The target is an ArsR family transcriptional regulator from Desulfovibrio.

Target sequence: MSFQTVLAEDRRLCILRLLSGSPGREANHYVLKTALQSLGHAVSHDVVKGDLAWLDAQGLVATSDKSDVTVATLRAYGQDVADGVASVPGVKRPMPGE

Starting binder, a nanobody numbered sequentially: QVQLQESGGGLVQAGGSLRLSCAASGSNIIINVAGWYRQAPGKEREQVAGIFLDGRTFYADSVKGRFTISRDNDTVYLQMNSLKPEDTAVYYCAANIRYRGSGGSGEDYWGQGTQVTVSS

Computed backbone of the complex, before any changes:
Amino acid sequence: MSFQTVLAEDRRLCILRLLSGSPGREANHYVLKTALQSLGHAVSHDVVKGDLAWLDAQGLVATSDKSDVTVATLRAYGQDVADGVASVPGVKRPMPGE
Amino acid sequence: QVQLQESGGGLVQAGGSLRLSCAASGSNIIINVAGWYRQAPGKEREQVAGIFLDGRTFYADSVKGRFTISRDNDTVYLQMNSLKPEDTAVYYCAANIRYRGSGGSGEDYWGQGTQVTVSS
Repeated sequence: MSFQTVLAEDRRLCILRLLSGSPGREANHYVLKTALQSLGHAVSHDVVKGDLAWLDAQGLVATSDKSDVTVATLRAYGQDVADGVASVPGVKRPMPGE
Repeated sequence: QVQLQESGGGLVQAGGSLRLSCAASGSNIIINVAGWYRQAPGKEREQVAGIFLDGRTFYADSVKGRFTISRDNDTVYLQMNSLKPEDTAVYYCAANIRYRGSGGSGEDYWGQGTQVTVSS
């Protein structure tokens, strides 16, 4: 598995955990991009929006687009994955104590 | 151009220890993730350990509890303890690296590899 894949899987877990810790369990892609940068994921807006679309397709988040802003809300299944209770291929499994 | 240079490989008896180092060269670089892969003869290259920019680590199940990865600026270390003959392989440093201010995912770089041989 390439480090680009390792980074993508970790970034998706970071998104789920950021949403879990956000008011209403939601955030827009601009907020997520800034927070991801602090976690070592300095990626473009398009990469973040692509991850959100992918996570939506897996049933982990719900997305809506308004005026080129994507808002993501964490679904119950996404919370289970963020907590390590469930797993989905393409999302890194959280380590105990993370 | 960014380059990765491994050091610290060699021959060691089972139960022994080695410390691998990987130095990344270049100005204004950010290592998004770095770590080690290994390849034994006739086998596929496998991921051994990695460390993210924020210090979070991951390990292959076969090395958990025996190997420790760490980083200091642009240098990544792998402390390998309690070595077993099945750890014999060429160990490759790898990293995803971007230039500071870049918004991209970075690019993957590989070292030339260093031989680790564990005798029984």

All structures and binding effects here are predictions from computer models, not measurements.

Problem: Binder L53 rests against target G40, and binder S105 grazes target L7. Is a mutant with L to I at position 53 and S to E at position 105 predicted to bind less well than the starting design?

Solution: No, it is predicted to bind better, and it becomes the template for further changes. I53 still meets G40, while E105 forms a salt bridge with target R11 and lies against V47. The charge pair may help, though neither change is tested alone.

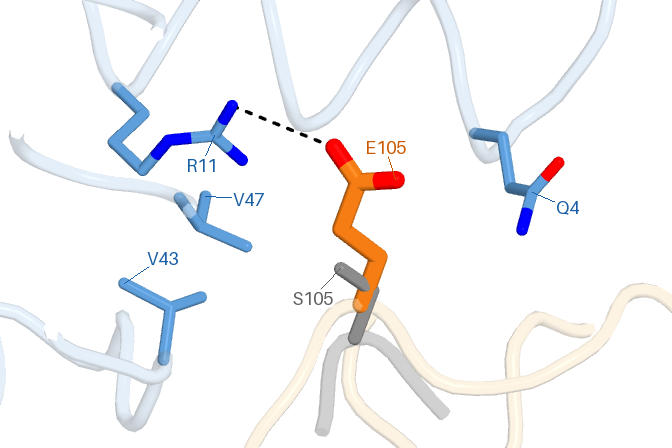
S to E at position 105 near target R11 and V47, with the old side chain gray, the new orange and target residues blue. In every panel, a dashed line is a polar contact in that particular model; the discussion ignores those that don't recur across predictions.

Problem: Binder G103 brushes target A42 and S44. Does G to D at position 103 impair predicted binding?

Solution: No, it improves it, and this mutant is the new template. D103 contacts target V43 and pairs with K33, probably helping by supplying a complementary charge that glycine lacks.

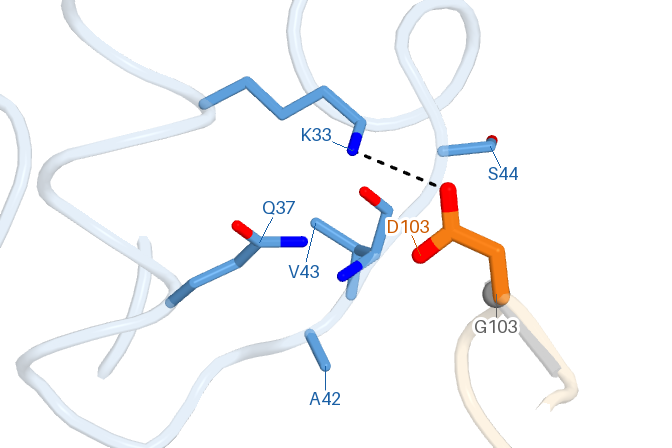
G to D at position 103, with target K33 and V43.

Problem: Binder F52 covers target V6, L7 and D10, and binder F58 meets target F3 and V6. How do F to Y at position 52 and F to H at position 58 affect recognition?

Solution: Predicted recognition suffers badly, and the template stays. No reliable binding arrangement emerges. Both changes add polarity beside a largely hydrophobic helix face, but their effects cannot be separated.

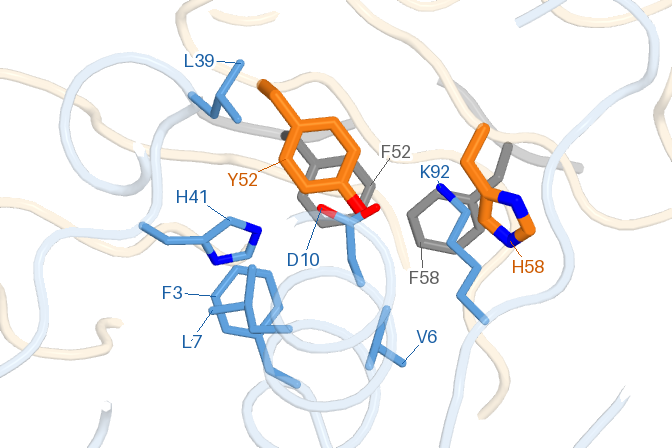
F to Y at position 52 and F to H at position 58, with target F3, V6, L7 and D10.

Problem: Binder D54 skims target L39, and binder F58 sits on target F3 and V6. Are D to G at position 54 and F to M at position 58 favourable?

Solution: No, the pair is predicted to be highly unfavourable. The binder shifts, G54 has no lasting contact, and M58 lies against target K92 instead. Losing the ring may loosen the hold on the helix, though the glycine could also contribute.

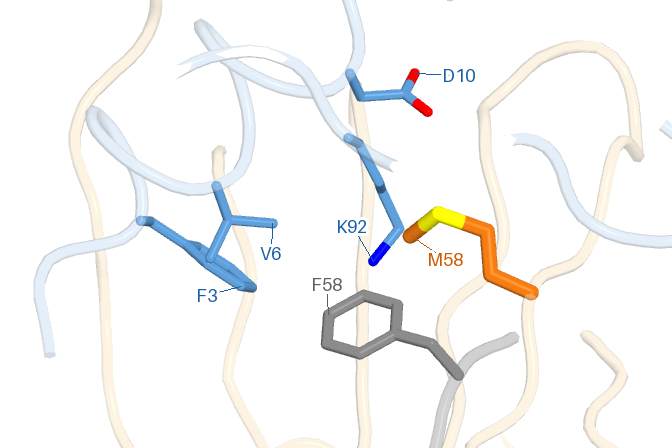
F to M at position 58, with target F3, V6 and K92.

Problem: Binder Y99 has no consistent partner, while binder D108 touches target Q4 and hydrogen-bonds to its backbone. With Y to R at position 99 and D to I at position 108, is affinity lost or gained?

Solution: Much predicted affinity is lost. R99 also finds no partner, and I108 meets target F3 and Q4 but cannot hydrogen-bond through its side chain. The binder moves, which may be costly because its N32, Y37 and F52 release target L7, M1 and V6, respectively.

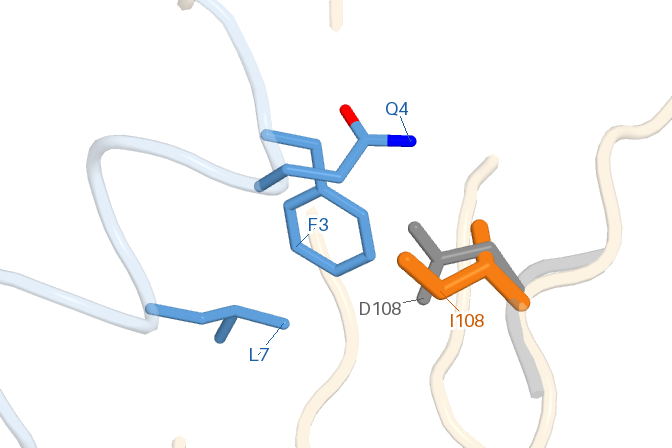
D to I at position 108, with target F3, Q4 and L7.

Problem: Binder F58 touches target F3 and V6, binder N96 touches target L7, and binder G104 shares a backbone hydrogen bond with target A42. Do F to Y at position 58, N to E at position 96 and G to A at position 104 weaken binding?

Solution: Yes, predicted binding is far weaker, with no dependable pose. A charge beside hydrophobic L7 is one suspect among three.

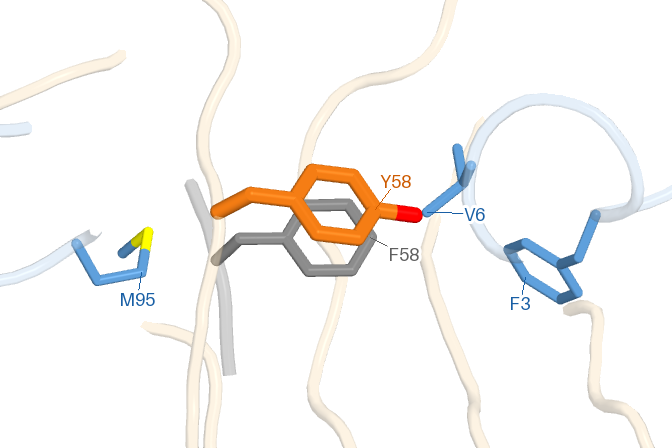
F to Y at position 58, with target F3, V6 and M95.

Problem: Binder D108 still bonds to the backbone of target Q4. Does D to I at position 108 alone impair binding?

Solution: Yes, predicted binding is severely impaired. I108 touches target F3, and the binder again slides, losing the same contacts with L7, M1 and V6. In this template, the aspartate's hydrogen bond seems to steady the pose.

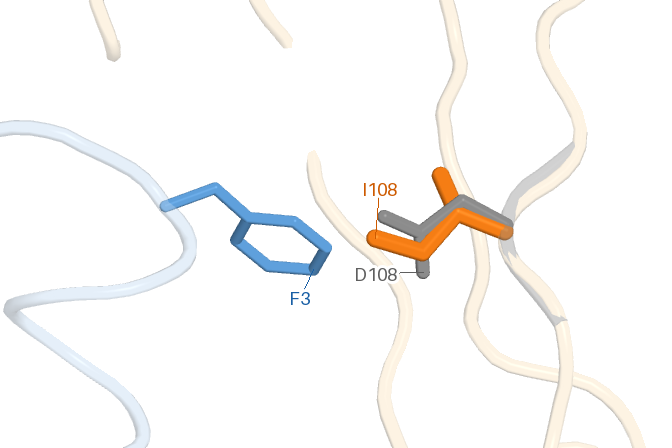
D to I at position 108, with target F3.

Problem: Binder D103 pairs with target K33 and contacts V43, while binder G104 bonds to target A42. What do D to F at position 103 and G to F at position 104 do to recognition?

Solution: Predicted recognition drops sharply. F103 makes a backbone hydrogen bond with target S44, but the salt bridge is gone and F104 only grazes A42. Two bulky rings seem a poor trade for those polar links.

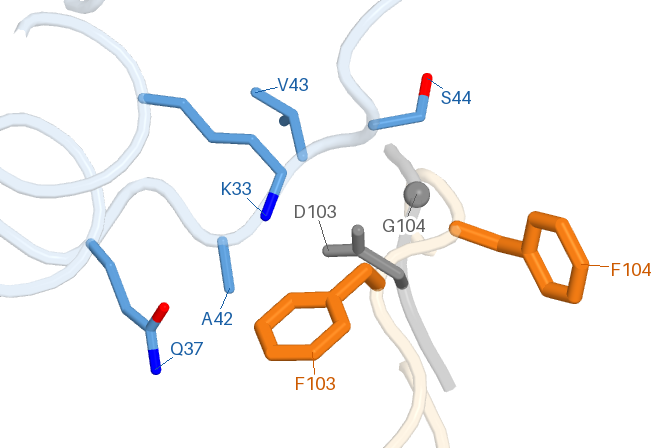
D to F at position 103 and G to F at position 104, with target K33, A42 and S44.

Problem: Binder N96 leans on target L7. Is N to S at position 96 favourable?

Solution: No, it is predicted to be very unfavourable. S96 only brushes target F3, Q4 and L7, and binder D103 loses its bridge to K33. Serine is probably too short to support this part of CDR3.

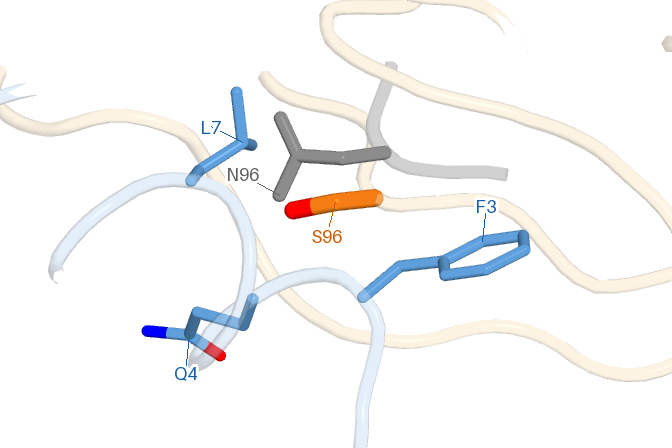
N to S at position 96, with target F3, Q4 and L7.

Problem: Binder N32 meets target L7, binder E105 meets target R11 and V47, and binder D108 bonds to target Q4. Do N to F at position 32, E to D at position 105 and D to K at position 108 lower or raise affinity?

Solution: Predicted affinity falls steeply, and no trustworthy pose is found. Added bulk, a shorter acid and a reversed charge could each be responsible.

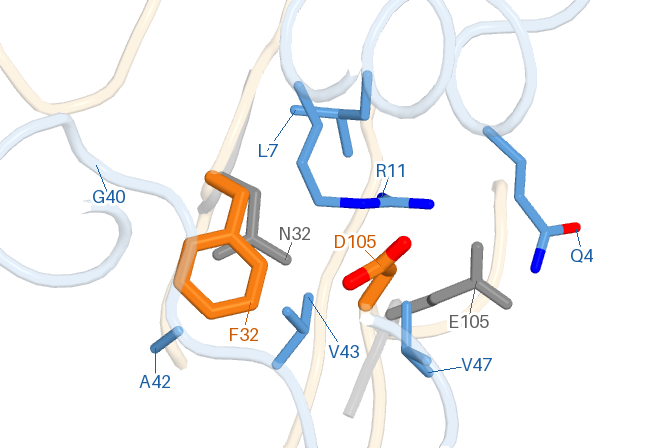
N to F at position 32 and E to D at position 105, superimposed on the template's pose near target L7, R11 and V47.

Problem: Binder G104 bonds backbone to backbone with target A42. Does the mutant with G to L at position 104 bind less well?

Solution: Yes, less well in the model, so the template is unchanged. L104 keeps only a glancing contact with A42, and binder I53 leaves target G40. Glycine probably permits a close backbone approach that side chains hinder.

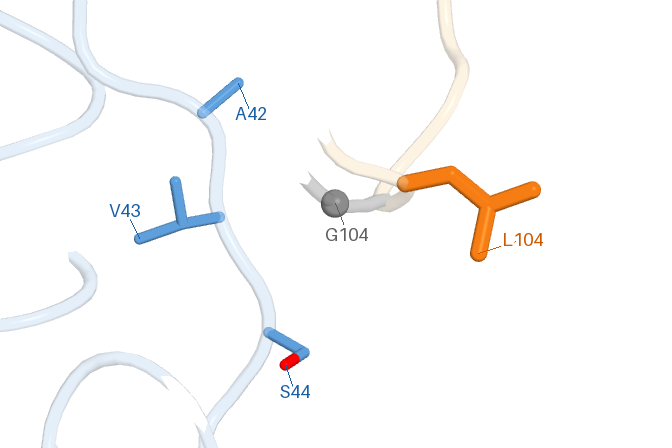
G to L at position 104, with target A42, V43 and S44.

Problem: Binder D54 lightly touches target L39. Does D to A at position 54 impair binding?

Solution: Yes, predicted binding is impaired. A54 brushes target L39 and G40, while binder F58 leaves target F3 and binder D103 releases K33. The local contacts do not explain this, so the effect may be indirect.

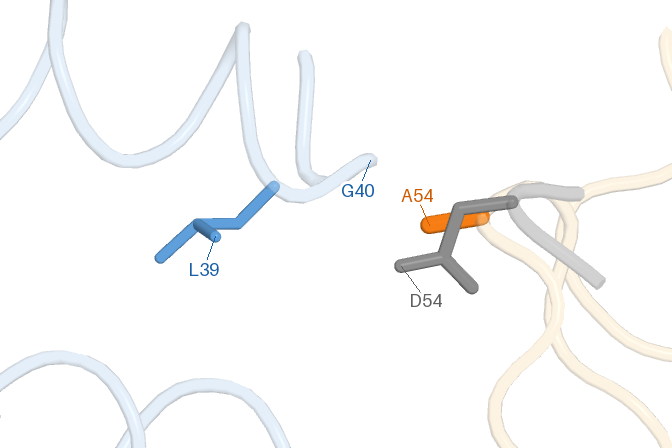
D to A at position 54, with target L39 and G40.

Problem: Binder V33 contacts target F3 and L7, binder F52 covers target V6, L7 and D10, and binder D108 bonds to target Q4. How do V to A at position 33, F to Y at position 52 and D to I at position 108 affect recognition?

Solution: Predicted recognition improves greatly, making this the template. The binder repositions: A33 just brushes target F3, L7 and G40, Y52 rests on L7 and D10, and I108 spans F3, Q4 and L7. Since I108 alone is harmful, context matters. Perhaps the smaller A33 lets the helix settle against it, but neither companion change is isolated.

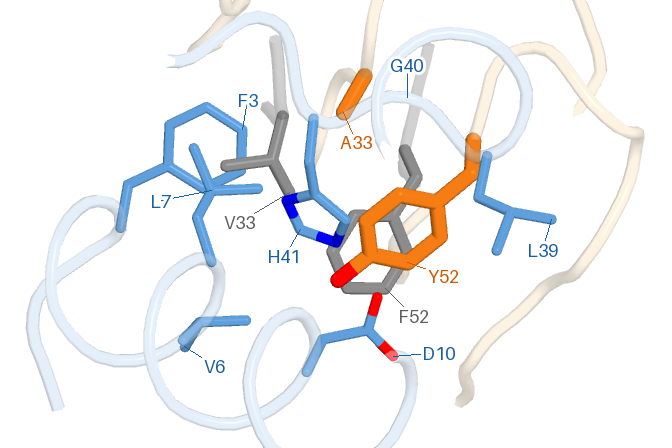
V to A at position 33 and F to Y at position 52, with target F3, L7, D10 and G40.

Problem: Binder Y52 lies on target L7 and D10, binder R98 on target Q37, and binder E105 now on target V43 and S44, hydrogen-bonding to the latter. Are Y to D at position 52, R to F at position 98 and E to T at position 105 favourable?

Solution: No, they are predicted to be strongly unfavourable, leaving no credible pose. Repulsion between D52 and target D10 is one possible cause.

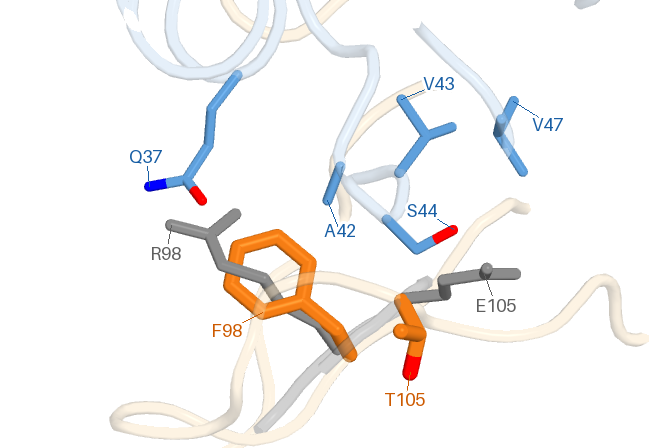
R to F at position 98 and E to T at position 105, superimposed on the template's pose near target Q37, V43 and S44.

Problem: Binder Y52 meets target L7 and D10, and binder E105 meets target V43 and S44. With Y to F at position 52 and E to D at position 105, is affinity lost or gained?

Solution: Predicted affinity is lost. Yet F52 keeps both partners and adds target H41, D105 still touches V43 and bonds to S44, and binder D103 regains its bridge to K33. The contacts offer no clear explanation.

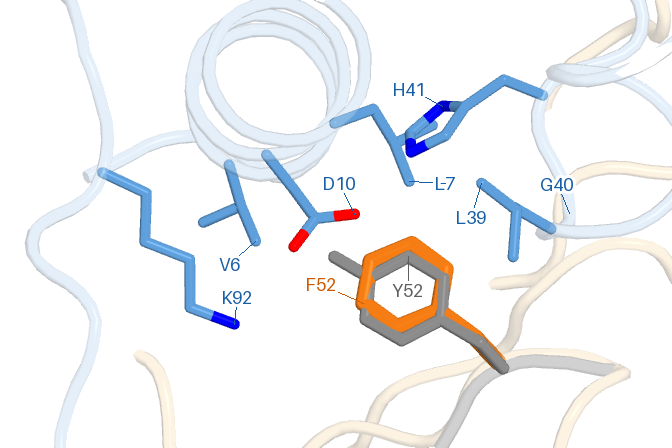
Y to F at position 52, with target L7, D10 and H41.

Problem: Binder Y52 sits on target L7 and D10, while binder D103 only grazes target K33. Do Y to V at position 52 and D to Q at position 103 weaken binding?

Solution: Yes, predicted binding is much weaker, without a convincing pose. Valine may be too small to replace the ring, although the lost charge could matter too.

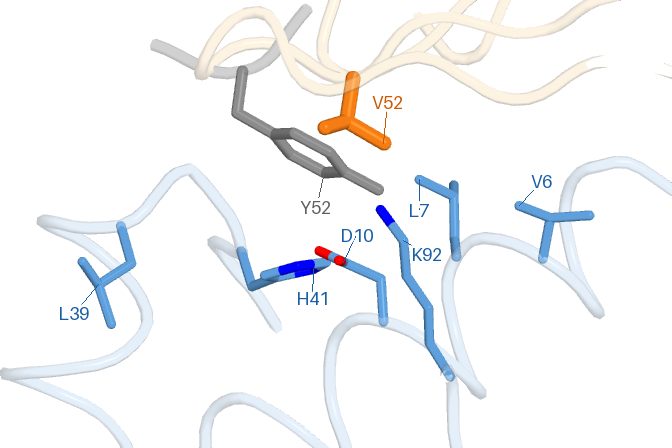
Y to V at position 52, with target L7 and D10.

Problem: Binder Y52 presses its ring against target L7 and D10. Does Y to R at position 52 impair binding?

Solution: Yes, predicted binding is badly impaired, and the template stands. No reliable pose forms. Arginine could in principle pair with D10, but this site appears to need aromatic packing more.

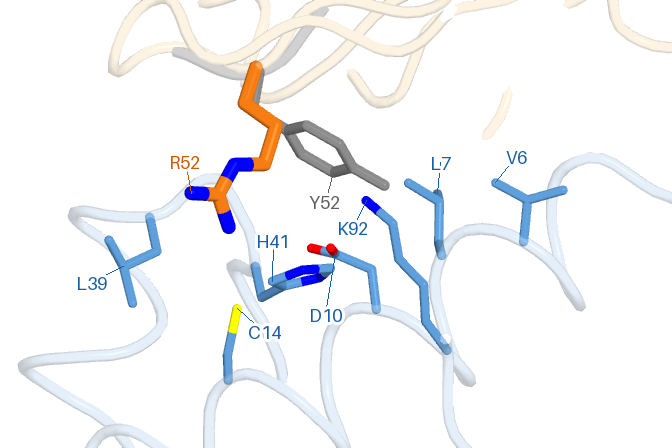
Y to R at position 52, superimposed on the template's pose near target L7 and D10.

The best design carries A33, Y52, I53, D103, E105 and I108. It has a confidently modelled interface and is predicted to bind far better than the start.

Final sequence: QVQLQESGGGLVQAGGSLRLSCAASGSNIIINAAGWYRQAPGKEREQVAGIYIDGRTFYADSVKGRFTISRDNDTVYLQMNSLKPEDTAVYYCAANIRYRGSDGEGEIYWGQGTQVTVSS

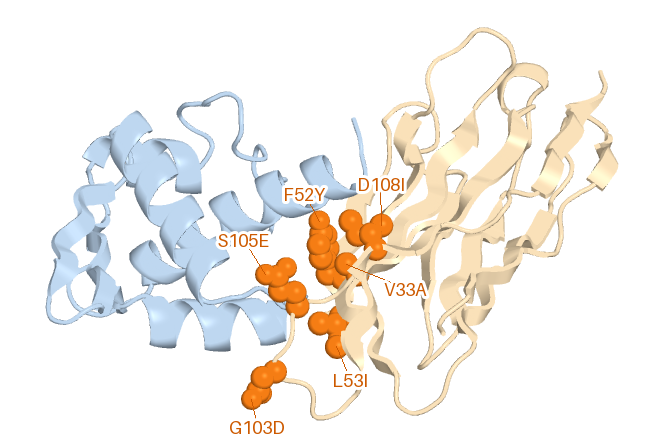
The final complex, with the target pale blue, the binder pale orange and side chains that differ from the start as orange spheres.

The predictions favor a binder that covers the target's helix at F3, Q4, V6 and L7, using Y37, Q47, A94, N96 and I108, with isoleucine helpful only in combination with A33 and Y52. Binder position 52 needs an aromatic ring over target L7 and D10, with binder R56 supplying the salt bridge to D10. Along the target's L39 to S44 stretch, binder N32, I53 and D54 provide packing, while G106 and E105 provide hydrogen bonds.

The predictions also favor keeping F58 and D103, though these are replaced only alongside other changes. They argue against bulk at binder position 104, shortening N96 or D54, and small or charged residues at position 52.